# Designing a minibinder for a BMC domain-containing protein

The target is a BMC domain-containing protein from Acidimicrobiia.

Target sequence: MANPAVGLLEFSSIARGIVSGDAMVKRAPVASAYAGTVHPGKYLVLVAGDTASVEEAMAAGREVGAGMVLDAVFLADIHPDVVTAMLNEAPTRPESGEALGVVETSTTSAVIDAADAGVKAADVAVGQLRLSDGLGGKGYVLFSGVVADVEAAVDAAVVRAGSQLVESAVIASLHEEIADNLWTAARFLERIHTHEVGA

Starting binder: HYTKEEKYLFTLYGLIAAFIKQQFRNGLITKEEAFKQFEKQLERMKENATPEQRKVLEKHRDELKERFKKIIEKEEKRQQ

A model of the two together, with the target as the first chain:
């Protein structure tokens, strides 16, 4: 049995998102459905379960959402490590000398898509996965492992992020001081990456 | 150690728990509302489950509730 299918629709309109979410849960018997606002002023509708039901729900949501759908993601077989990362934020920091990959996206949908692609492409750990948590609606994912695997994961993630990619980077050997900072001061992680990657 | 059916259930749980936790973290819902929403999600899972999935859900229902409780309590402590 595959892992659950998951669909997420991201709406630029709260009103349209509510109507679309209603249509989605009425269209098919999805095992899980969750809806709510996210900063800044976006509306998300998540559906999960068997592939056929999620596909039907996503179709209904796209039809009703029309031009108000900012982004979407559909994963027929979501990797459990992505879900674990969403729950824990920083479950494991990289070991000394490991590579770190960073993929930053403009939407919540794109970062989930990118994280799933990366972890499926190579033997990497998902270190952090952040969704709209004071990020102006952006997301980012951290991959760790040996440099070749991290490079492969980032490459796959960048392809899936597509037009929603903000920036990506690979640090071949993460400095211990920055590794400590990433796992103890998560709120400042975006600023550290901006200076490290942008410089 | 988990069967394929159990891994499926815990992955589904994780998705829902992560999104409810995010809402709680962002101050959009209270702790009490987070627990209420989680209970509603368990009922939806049950209503739309196959007989085998329902059996697995009932076997692990209390464990899932306890895991979610710990997640919300950890997040509550972080916000101090």
């Amino acid at each position: 049995m595959a892992n659950p299918a998951v669909g997420l629709l991201e709406f630029s309109s709260i009103a349209r998102g509510i109507v679309s979410g209603d249509a989605m849960v009425k269209r098919a018997p999805v095992a899980s459905a969750y809806a709510g606002t996210v900063h800044p002023g976006k509306y998300l509708v998540l559906v999960a379960g068997d592939t056929a039901s999620v596909e039907e729900a996503m179709a209904a949501g796209r039809e009703v959402g029309a031009g108000m759908v900012l982004d979407a993601v559909f994963l027929a077989d979501i990797h459990p490590d992505v879900v674990t990362a969403m729950l824990n934020e920083a479950p494991t920091r990289p070991e000394s000398g490991e590579a770190l990959g960073v993929v930053e996206t403009s939407t919540t949908s794109a970062v989930i898509d990118a994280a799933d692609a990366g972890v499926k492409a190579a033997d990497v750990a998902v270190g952090q996965l952040r969704l709209s948590d004071g990020l102006g609606g952006k997301g980012y994912v951290l991959f760790s492992g040996v440099v070749a695997d991290v490079e492969a994961a980032v490459d796959a993630a960048v392809v899936r992020a597509g037009s929603q990619l903000v920036e990506s980077a690979v640090i071949a050997s993460l400095h211990e001081e920055i590794a400590d900072n990433l796992w103890t001061a998560a709120r400042f992680l975006e600023r550290i990456h901006t200076h490290e990657v942008g410089a | 150690h988990y069967t394929k059916e159990e891994k499926y259930l815990f992955t589904l749980y994780g998705l829902i728990a992560a999104f409810i936790k995010q809402q709680f973290r962002n101050g959009l819902i209270t702790k009490e509302e987070a627990f209420k929403q989680f209970e509603k999600q368990l009922e939806r899972m049950k209503e739309n489950a196959t007989p085998e999935q329902r059996k697995v859900l009932e076997k692990h229902r209390d464990e899932l509730k306890e895991r979610f409780k710990k997640i919300i309590e950890k997040e509550e402590k972080r916000q101090q």

All structures and binding effects described here are inferred by computation, not observed.

## The target's strands and their surroundings

Round 1. Binder Gln23 and Gln41 hydrogen-bond to the target backbone at Thr37 and Ala33, Arg44 lies along target Ala31, Ser32 and Ala33, and Arg25 has no lasting partner. Would the binder bind better or worse after Gln23→Gly, Arg25→Leu, Gln41→Met and Arg44→Tyr?

Result: Neither, it is predicted to be similar. Both hydrogen bonds disappear, while Tyr44 covers target Val30, Ala31 and Ser32. Either those bonds matter little or other changes offset them. The starting design remains the parent, the leading design on which each round builds.

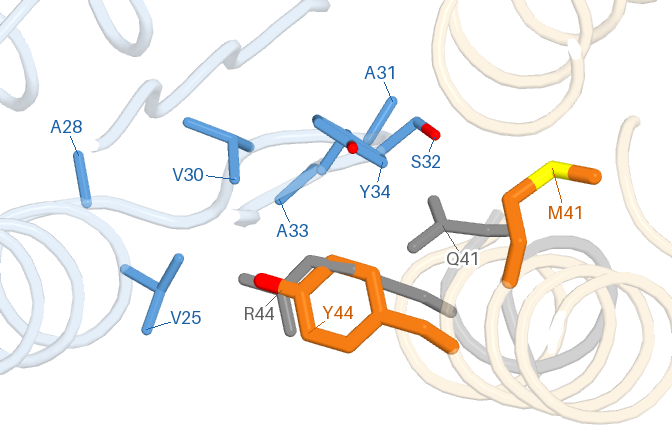
Arg44→Tyr and Gln41→Met near target Val30 to Tyr34, with old side chains gray, new ones orange and target residues blue. Throughout, dashed lines are the polar contacts of just the one model drawn; the text goes by what most predictions agree on, which may be fewer bonds.

Round 2. Binder Gln22 hydrogen-bonds to the backbone of target Leu131. What would you expect Gln22→Arg to do to binding, if anything?

Result: Probably strengthen it. Arg22 rests against target Leu131, hydrogen-bonds to the Met86 backbone and forms a salt bridge with Glu89. Its length and positive charge seem to suit a spot where a nonpolar side chain adjoins an acidic one. This variant becomes the parent.

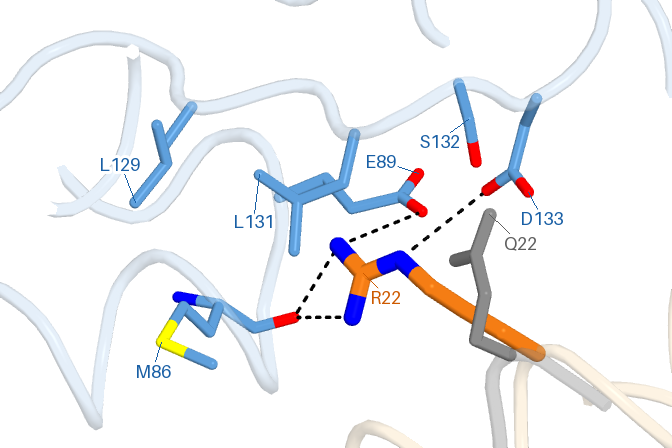
Gln22→Arg with target Met86, Glu89 and Leu131.

## Along the binder's first helix

Round 3. Binder Gly14 grazes target Val83 and Leu87, Ile71 contacts Leu87, Arg78 brushes Glu190, and Gln53 has no partner. How would you characterise the effect of Gly14→Pro, Gln53→Leu, Ile71→Asn and Arg78→Glu?

Result: Unfavorable, as modelled binding suffers. Pro14 sits against target Val83 and Leu87, but binder Leu15 loses Val83 and Tyr8 loses its hydrogen bond to Gly49. Proline may distort the helix, and polar Asn71 may suit target Leu87 poorly. The parent stays.

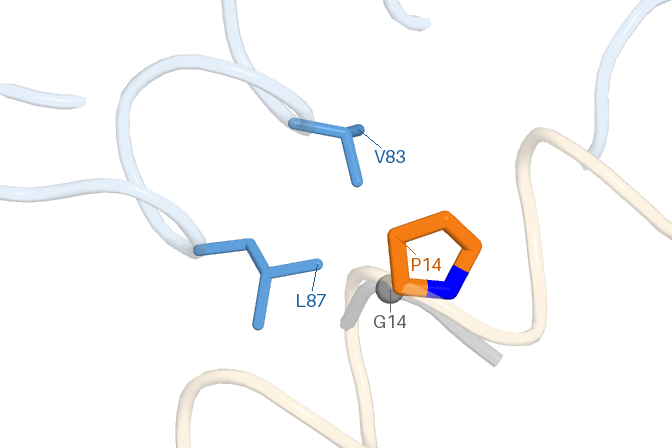
Gly14→Pro beside target Val83 and Leu87.

Round 4. Binder Tyr8 lies against the target's N-terminus and hydrogen-bonds to the backbone of Gly49 and Asp50. Leu15 meets target Val6, Val83 and Met86, Asn48 bonds to the Val30 backbone, and Gln79 has no partner. Does a variant with Tyr8→Phe, Leu15→Met, Asn48→Lys and Gln79→Glu bind less or more tightly than the parent?

Result: Less tightly, by prediction. Phe8 and Lys48 make none of the old hydrogen bonds, and Met15 trades target Val83 for Leu46. New salt bridges appear elsewhere but apparently cannot replace the lost backbone anchors. The mutations are dropped.

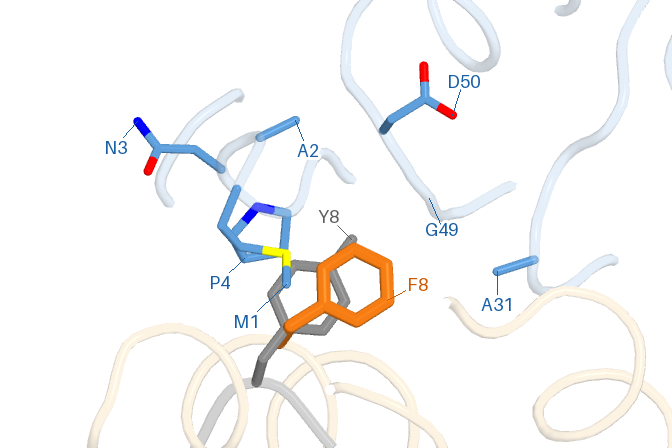
Tyr8→Phe with target Pro4, Ala31, Gly49 and Asp50.

Round 5. Binder Leu15 and Phe19 both contact target Met86, Phe19 and Gln23 meet Tyr34, and Arg22 pairs with Glu89. What is the verdict on Leu15→Lys, Phe19→Leu, Arg22→Glu and Gln23→Leu?

Result: Much weaker predicted binding, with no reliable bound structure. Plausibly, Lys15 puts a charge among nonpolar side chains, Leu19 underfills the ring's space and Glu22 repels target Glu89. The blame cannot be divided, and the parent stays.

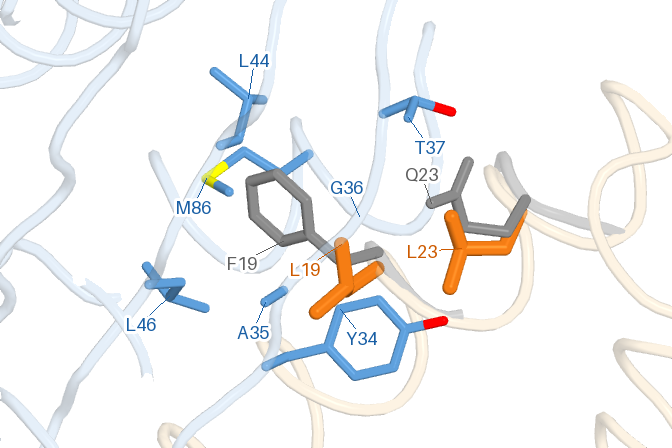
Phe19→Leu and Gln23→Leu, laid onto the parent's pose near target Tyr34, Leu46 and Met86.

Round 6. Binder Thr11 touches target Pro4 and Val83, Gly14 skims Val83 and Leu87, Gln41 bonds to the Ala33 backbone, and Glu73 has no partner. Do Thr11→Gln, Gly14→Lys, Gln41→Asn and Glu73→Asp enhance affinity?

Result: Yes, predicted affinity is enhanced. Gln11 additionally reaches target Pro80, and Lys14 lies across Val83 and Leu87 while hydrogen-bonding to Thr84. Asn41 keeps the backbone bond, and binder Lys21 gains a salt bridge to target Glu89. Fuller coverage of the target's helix is a likely reason, though no mutation is isolated. All four enter the new parent.

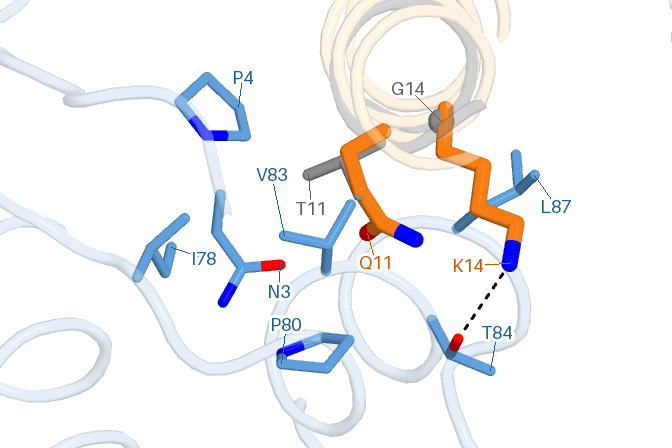
Thr11→Gln and Gly14→Lys with target Pro80, Val83, Thr84 and Leu87.

Round 7. Binder Leu12 sits against target Pro4, Ala31 and Ala48, and Leu15 against Val6, Val83 and Met86. The binder's loop residues Leu28 and Ile29 graze target Thr37 and Tyr34. Is binding better or worse after Leu12→Val, Leu15→Pro, Leu28→Arg and Ile29→Tyr?

Result: Far worse, the prediction suggests, and the complex cannot be modelled with confidence. Pro15 is the main suspect, since it removes a central leucine and lacks the backbone NH that a helix needs. The parent is kept.

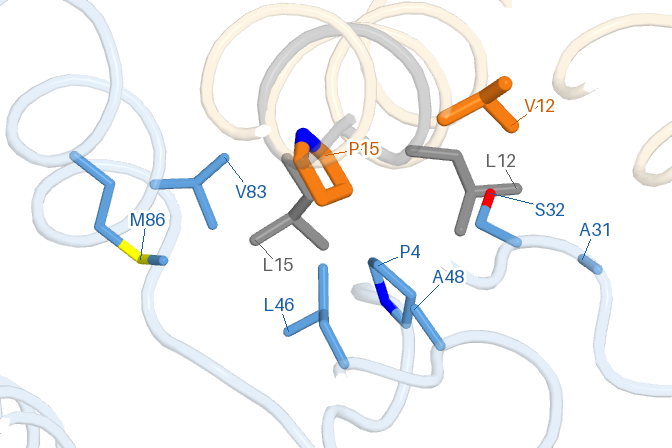
Leu15→Pro and Leu12→Val, laid onto the parent's pose near target Pro4, Ala48, Val83 and Met86.

## Around binder Phe19 and its neighbors

Round 8. Binder Phe19 nestles among target Leu8, Tyr34, Leu46 and Met86. Leu12 covers target Pro4, Ala31 and Ala48, Lys14 bonds to Thr84, and Arg25 now pairs with Glu89. What would you expect from Leu12→Val, Lys14→Asn, Phe19→Trp and Arg25→Met?

Result: Probably much weaker binding. Val12 retains only target Pro4, and Asn14 only Val83. Trp19 leaves target Leu8 and Leu46 for Leu44, Thr108 and Leu131, and binder positions 21 and 25 lose their salt bridges. The shorter residues seem to leave gaps, while the larger ring may fit differently. Nothing is carried forward.

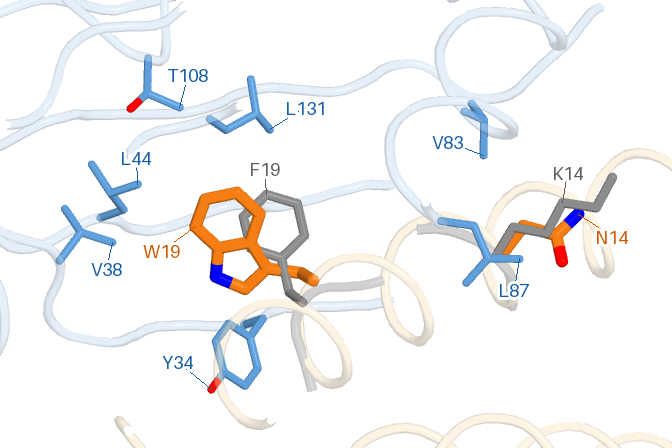
Phe19→Trp and Lys14→Asn with target Tyr34, Leu44, Val83 and Leu131.

Round 9. Binder Ala18 fits against target Met86 and Leu87, Arg25 pairs with Glu89, and Leu28 and Ile29 lightly touch Thr37 and Tyr34. What is the effect of Ala18→Gly, Arg25→Met, Leu28→Ile and Ile29→Leu?

Result: Strongly unfavorable for predicted binding. Gly18 hardly reaches the target, and both Met25 and Lys21 lack the salt bridges to target Glu89. The loop contacts stay slight. Losing alanine's methyl group may open a gap and loosen the helix, compounding the lost charge pairing. The parent stays.

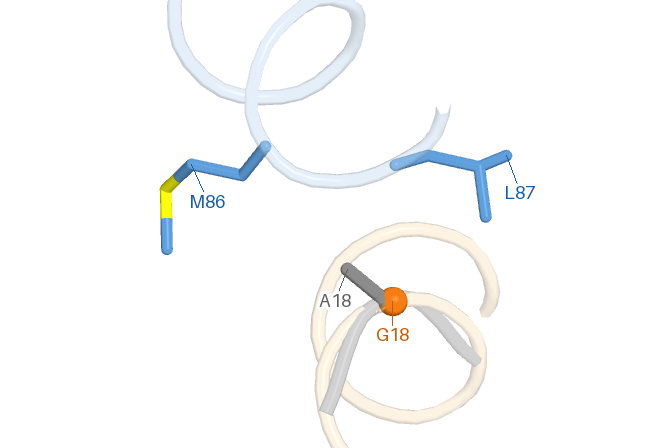
Ala18→Gly opposite target Met86 and Leu87.

Round 10. Binder Gln11 contacts target Pro4, Pro80 and Val83, Arg22 pairs with Glu89, Gln23 touches Tyr34, and Arg44 lies along Val30 to Ser32. Would Gln11→Tyr, Arg22→Gln, Gln23→Ala and Arg44→Met make binding looser or tighter?

Result: Far looser, as computed. Tyr11 leaves target Pro80 and Val83 for Asn3 and Ile78, and binder Tyr8 and Lys14 lose their hydrogen bonds to target Gly49 and Thr84. Gln22 gives up the salt bridge, undoing round 2. That reversal probably contributes, and the bulky tyrosine may disturb its neighbors. The variant is set aside.

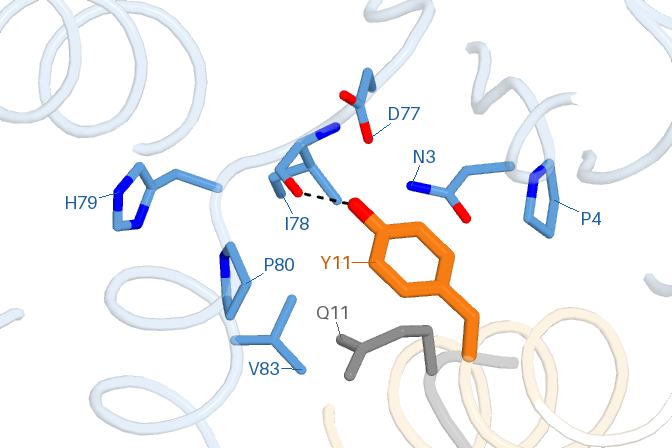
Gln11→Tyr with target Asn3, Pro4, Ile78, Pro80 and Val83.

## The target's N-terminus and the Ser32 strand

Round 11. Binder Lys4 only brushes target Met1. What is the verdict on Lys4→Glu?

Result: No real change in predicted binding. Glu4 makes the same glancing contact, so charge seems unimportant at this edge. The parent keeps Lys4.

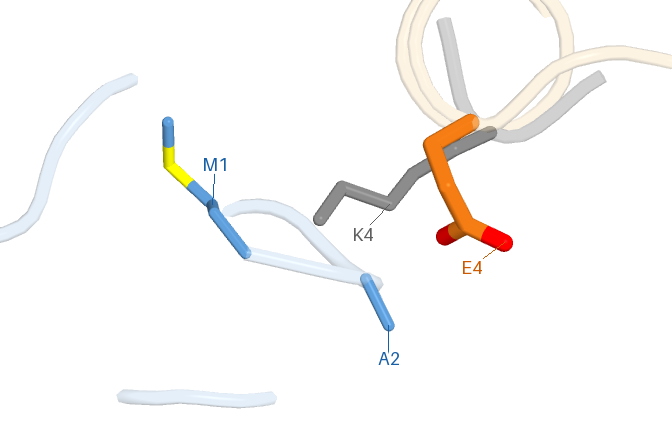
Lys4→Glu near target Met1 and Ala2.

Round 12. Binder Asn41 hydrogen-bonds to the backbone of target Ala33. Does restoring the original residue with Asn41→Gln enhance affinity?

Result: No, predicted affinity is comparable. Either amide makes the bond, which suggests that the gain in round 6 comes from the other mutations, most plausibly Gln11 and Lys14. Asn41 stays.

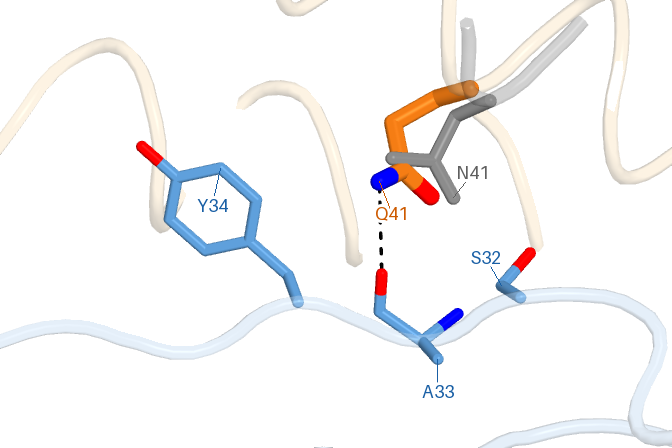
Asn41→Gln alongside target Ser32, Ala33 and Tyr34.

Round 13. Binder Ile16 rests against target Ser32. Would the binder do better or worse after Ile16→Arg?

Result: Far worse by prediction, with no dependable binding arrangement. This mutation alone is responsible, although the modest Ser32 contact does not explain so large an effect. Ile16 lies between Leu12 and Phe19 on the helix's binding face, where there is probably no room for a long, charged side chain. Ile16 is retained.

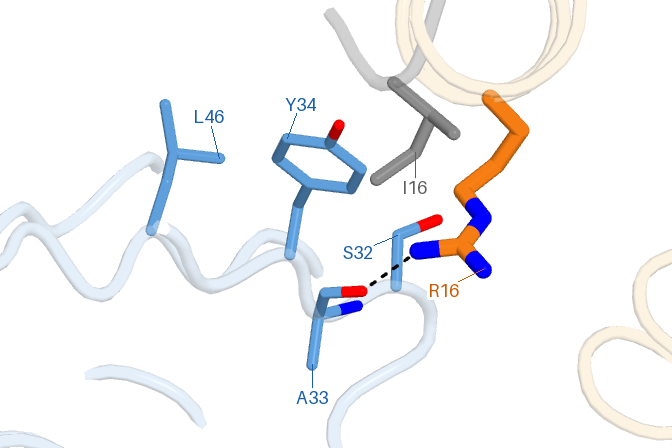
Ile16→Arg, with target Ser32, Ala33, Tyr34 and Leu46.

## Polar contacts and the adjoining nonpolar surface

Round 14. Binder Arg22 and Arg25 pair with target Glu89, Gln37 hydrogen-bonds to Tyr34, and Arg44 lies along Val30 to Ser32. What should Arg22→Gln, Arg25→Lys, Gln37→Leu and Arg44→Met do to binding?

Result: Probably weaken it. Gln22 makes only faint contact, and Leu37 touches target Tyr34 without the hydrogen bond. Lys25 switches to target Asp133 but also approaches the like-charged Arg130. Binder Lys21 loses its salt bridge too, so abandoning target Glu89 is a likely cost. The parent stays.

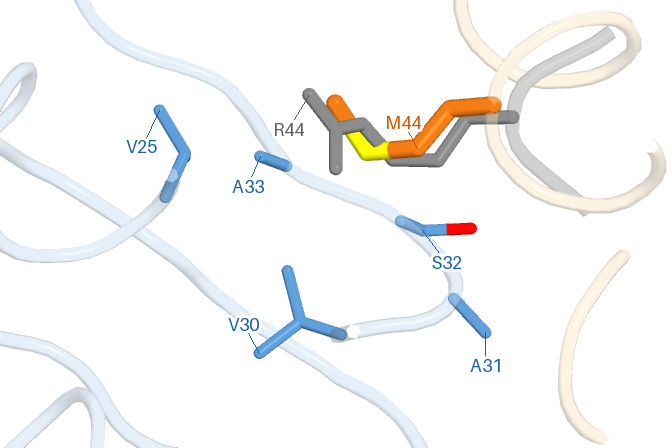
Arg44→Met over target Val30, Ala31, Ser32 and Ala33.

Round 15. Binder Arg22 engages target Met86, Glu89 and Leu131, Ile29 grazes Tyr34, Asn48 bonds to the Val30 backbone, and Ile71 touches Leu87. How would you characterise Arg22→Ile, Ile29→Val, Asn48→Met and Ile71→Trp?

Result: Very unfavorable, as modelled binding falls sharply. Ile22 keeps only target Leu131, Met48 loses the backbone bond, and Trp71 finds nothing beyond Leu87. Binder Lys21 and Asn26 also lose their links to target Glu89 and Asp133. Nonpolar contact appears a poor substitute for these polar interactions, and the mutations are dropped.

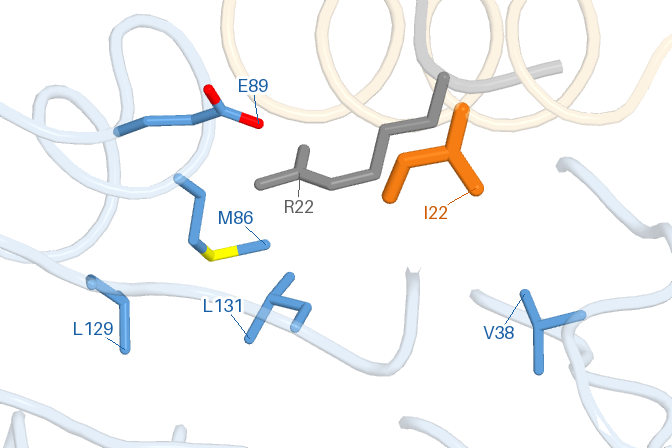
Arg22→Ile with target Met86, Glu89 and Leu131.

Round 16. Binder Tyr8, Lys14 and Asn48 all hydrogen-bond to the target, while Leu15 sits among its Val6, Val83 and Met86. Does a variant with Tyr8→Trp, Lys14→Arg, Leu15→Arg and Asn48→Gln bind less or more tightly?

Result: Much less tightly, by prediction, and no credible complex emerges. As in round 5, a charge at position 15 is the likeliest problem, though the other mutations may contribute. The parent is kept.

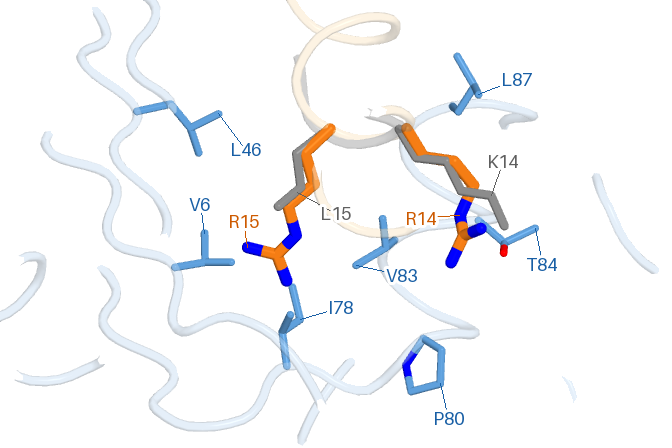
Leu15→Arg and Lys14→Arg, laid onto the parent's pose near target Val6, Val83, Thr84 and Leu87.

Round 17. Binder Arg44 lies along target Val30, Ala31 and Ser32. What is the verdict on Arg44→Leu?

Result: Predicted binding is about the same. Leu44 still covers target Ala31 and Ser32, so the charge seems dispensable, and Met44 is an unlikely culprit in rounds 10 and 14. Binder Gln37 loses target Tyr34 without evident cost. Arg44 stays.

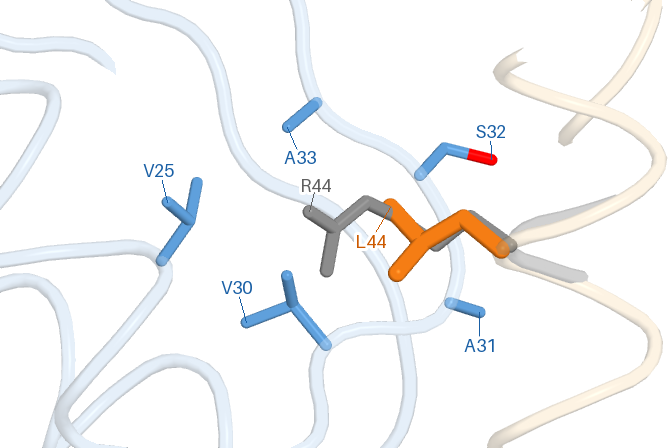
Arg44→Leu over target Val30, Ala31 and Ser32.

## What the target wants from a binder

The best design is the round 6 variant, carrying Thr11→Gln, Gly14→Lys, Gln22→Arg, Gln41→Asn and Glu73→Asp. It is predicted to bind far better than the start, with a confidently modelled interface.

Final binder: HYTKEEKYLFQLYKLIAAFIKRQFRNGLITKEEAFKQFEKNLERMKENATPEQRKVLEKHRDELKERFKKIIDKEEKRQQ

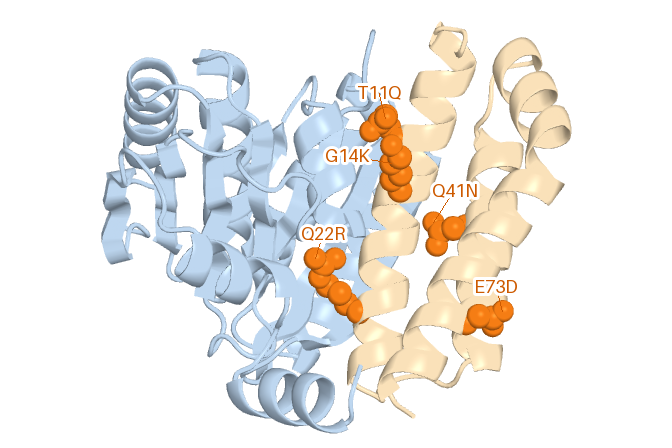
The final complex, with the target pale blue, the binder pale orange and side chains that differ from the start as orange spheres.

The predictions favor a snug nonpolar face on the binder's first helix. Leu12, Leu15, Ile16, Ala18 and Phe19 cover the target's strands and its Val83, Met86 and Leu87. Only Ile16 is changed alone, so the evidence for the others comes from combined mutations.

Around that face, they favor polar side chains with the reach to find a partner. Binder Arg22 has the clearest support, pairing with target Glu89 alongside Lys21 and Arg25. Binder Gln11 and Lys14 appear to suit the target's helix from Pro80 to Leu87, while Tyr8 and Asn48 supply hydrogen bonds to its backbone. Binder positions 4, 41 and 44 tolerate some substitution.

The predictions argue against charges at binder positions 15 and 16, proline within the first helix, smaller residues at 12 and 18, and giving up the positive charges that face target Glu89.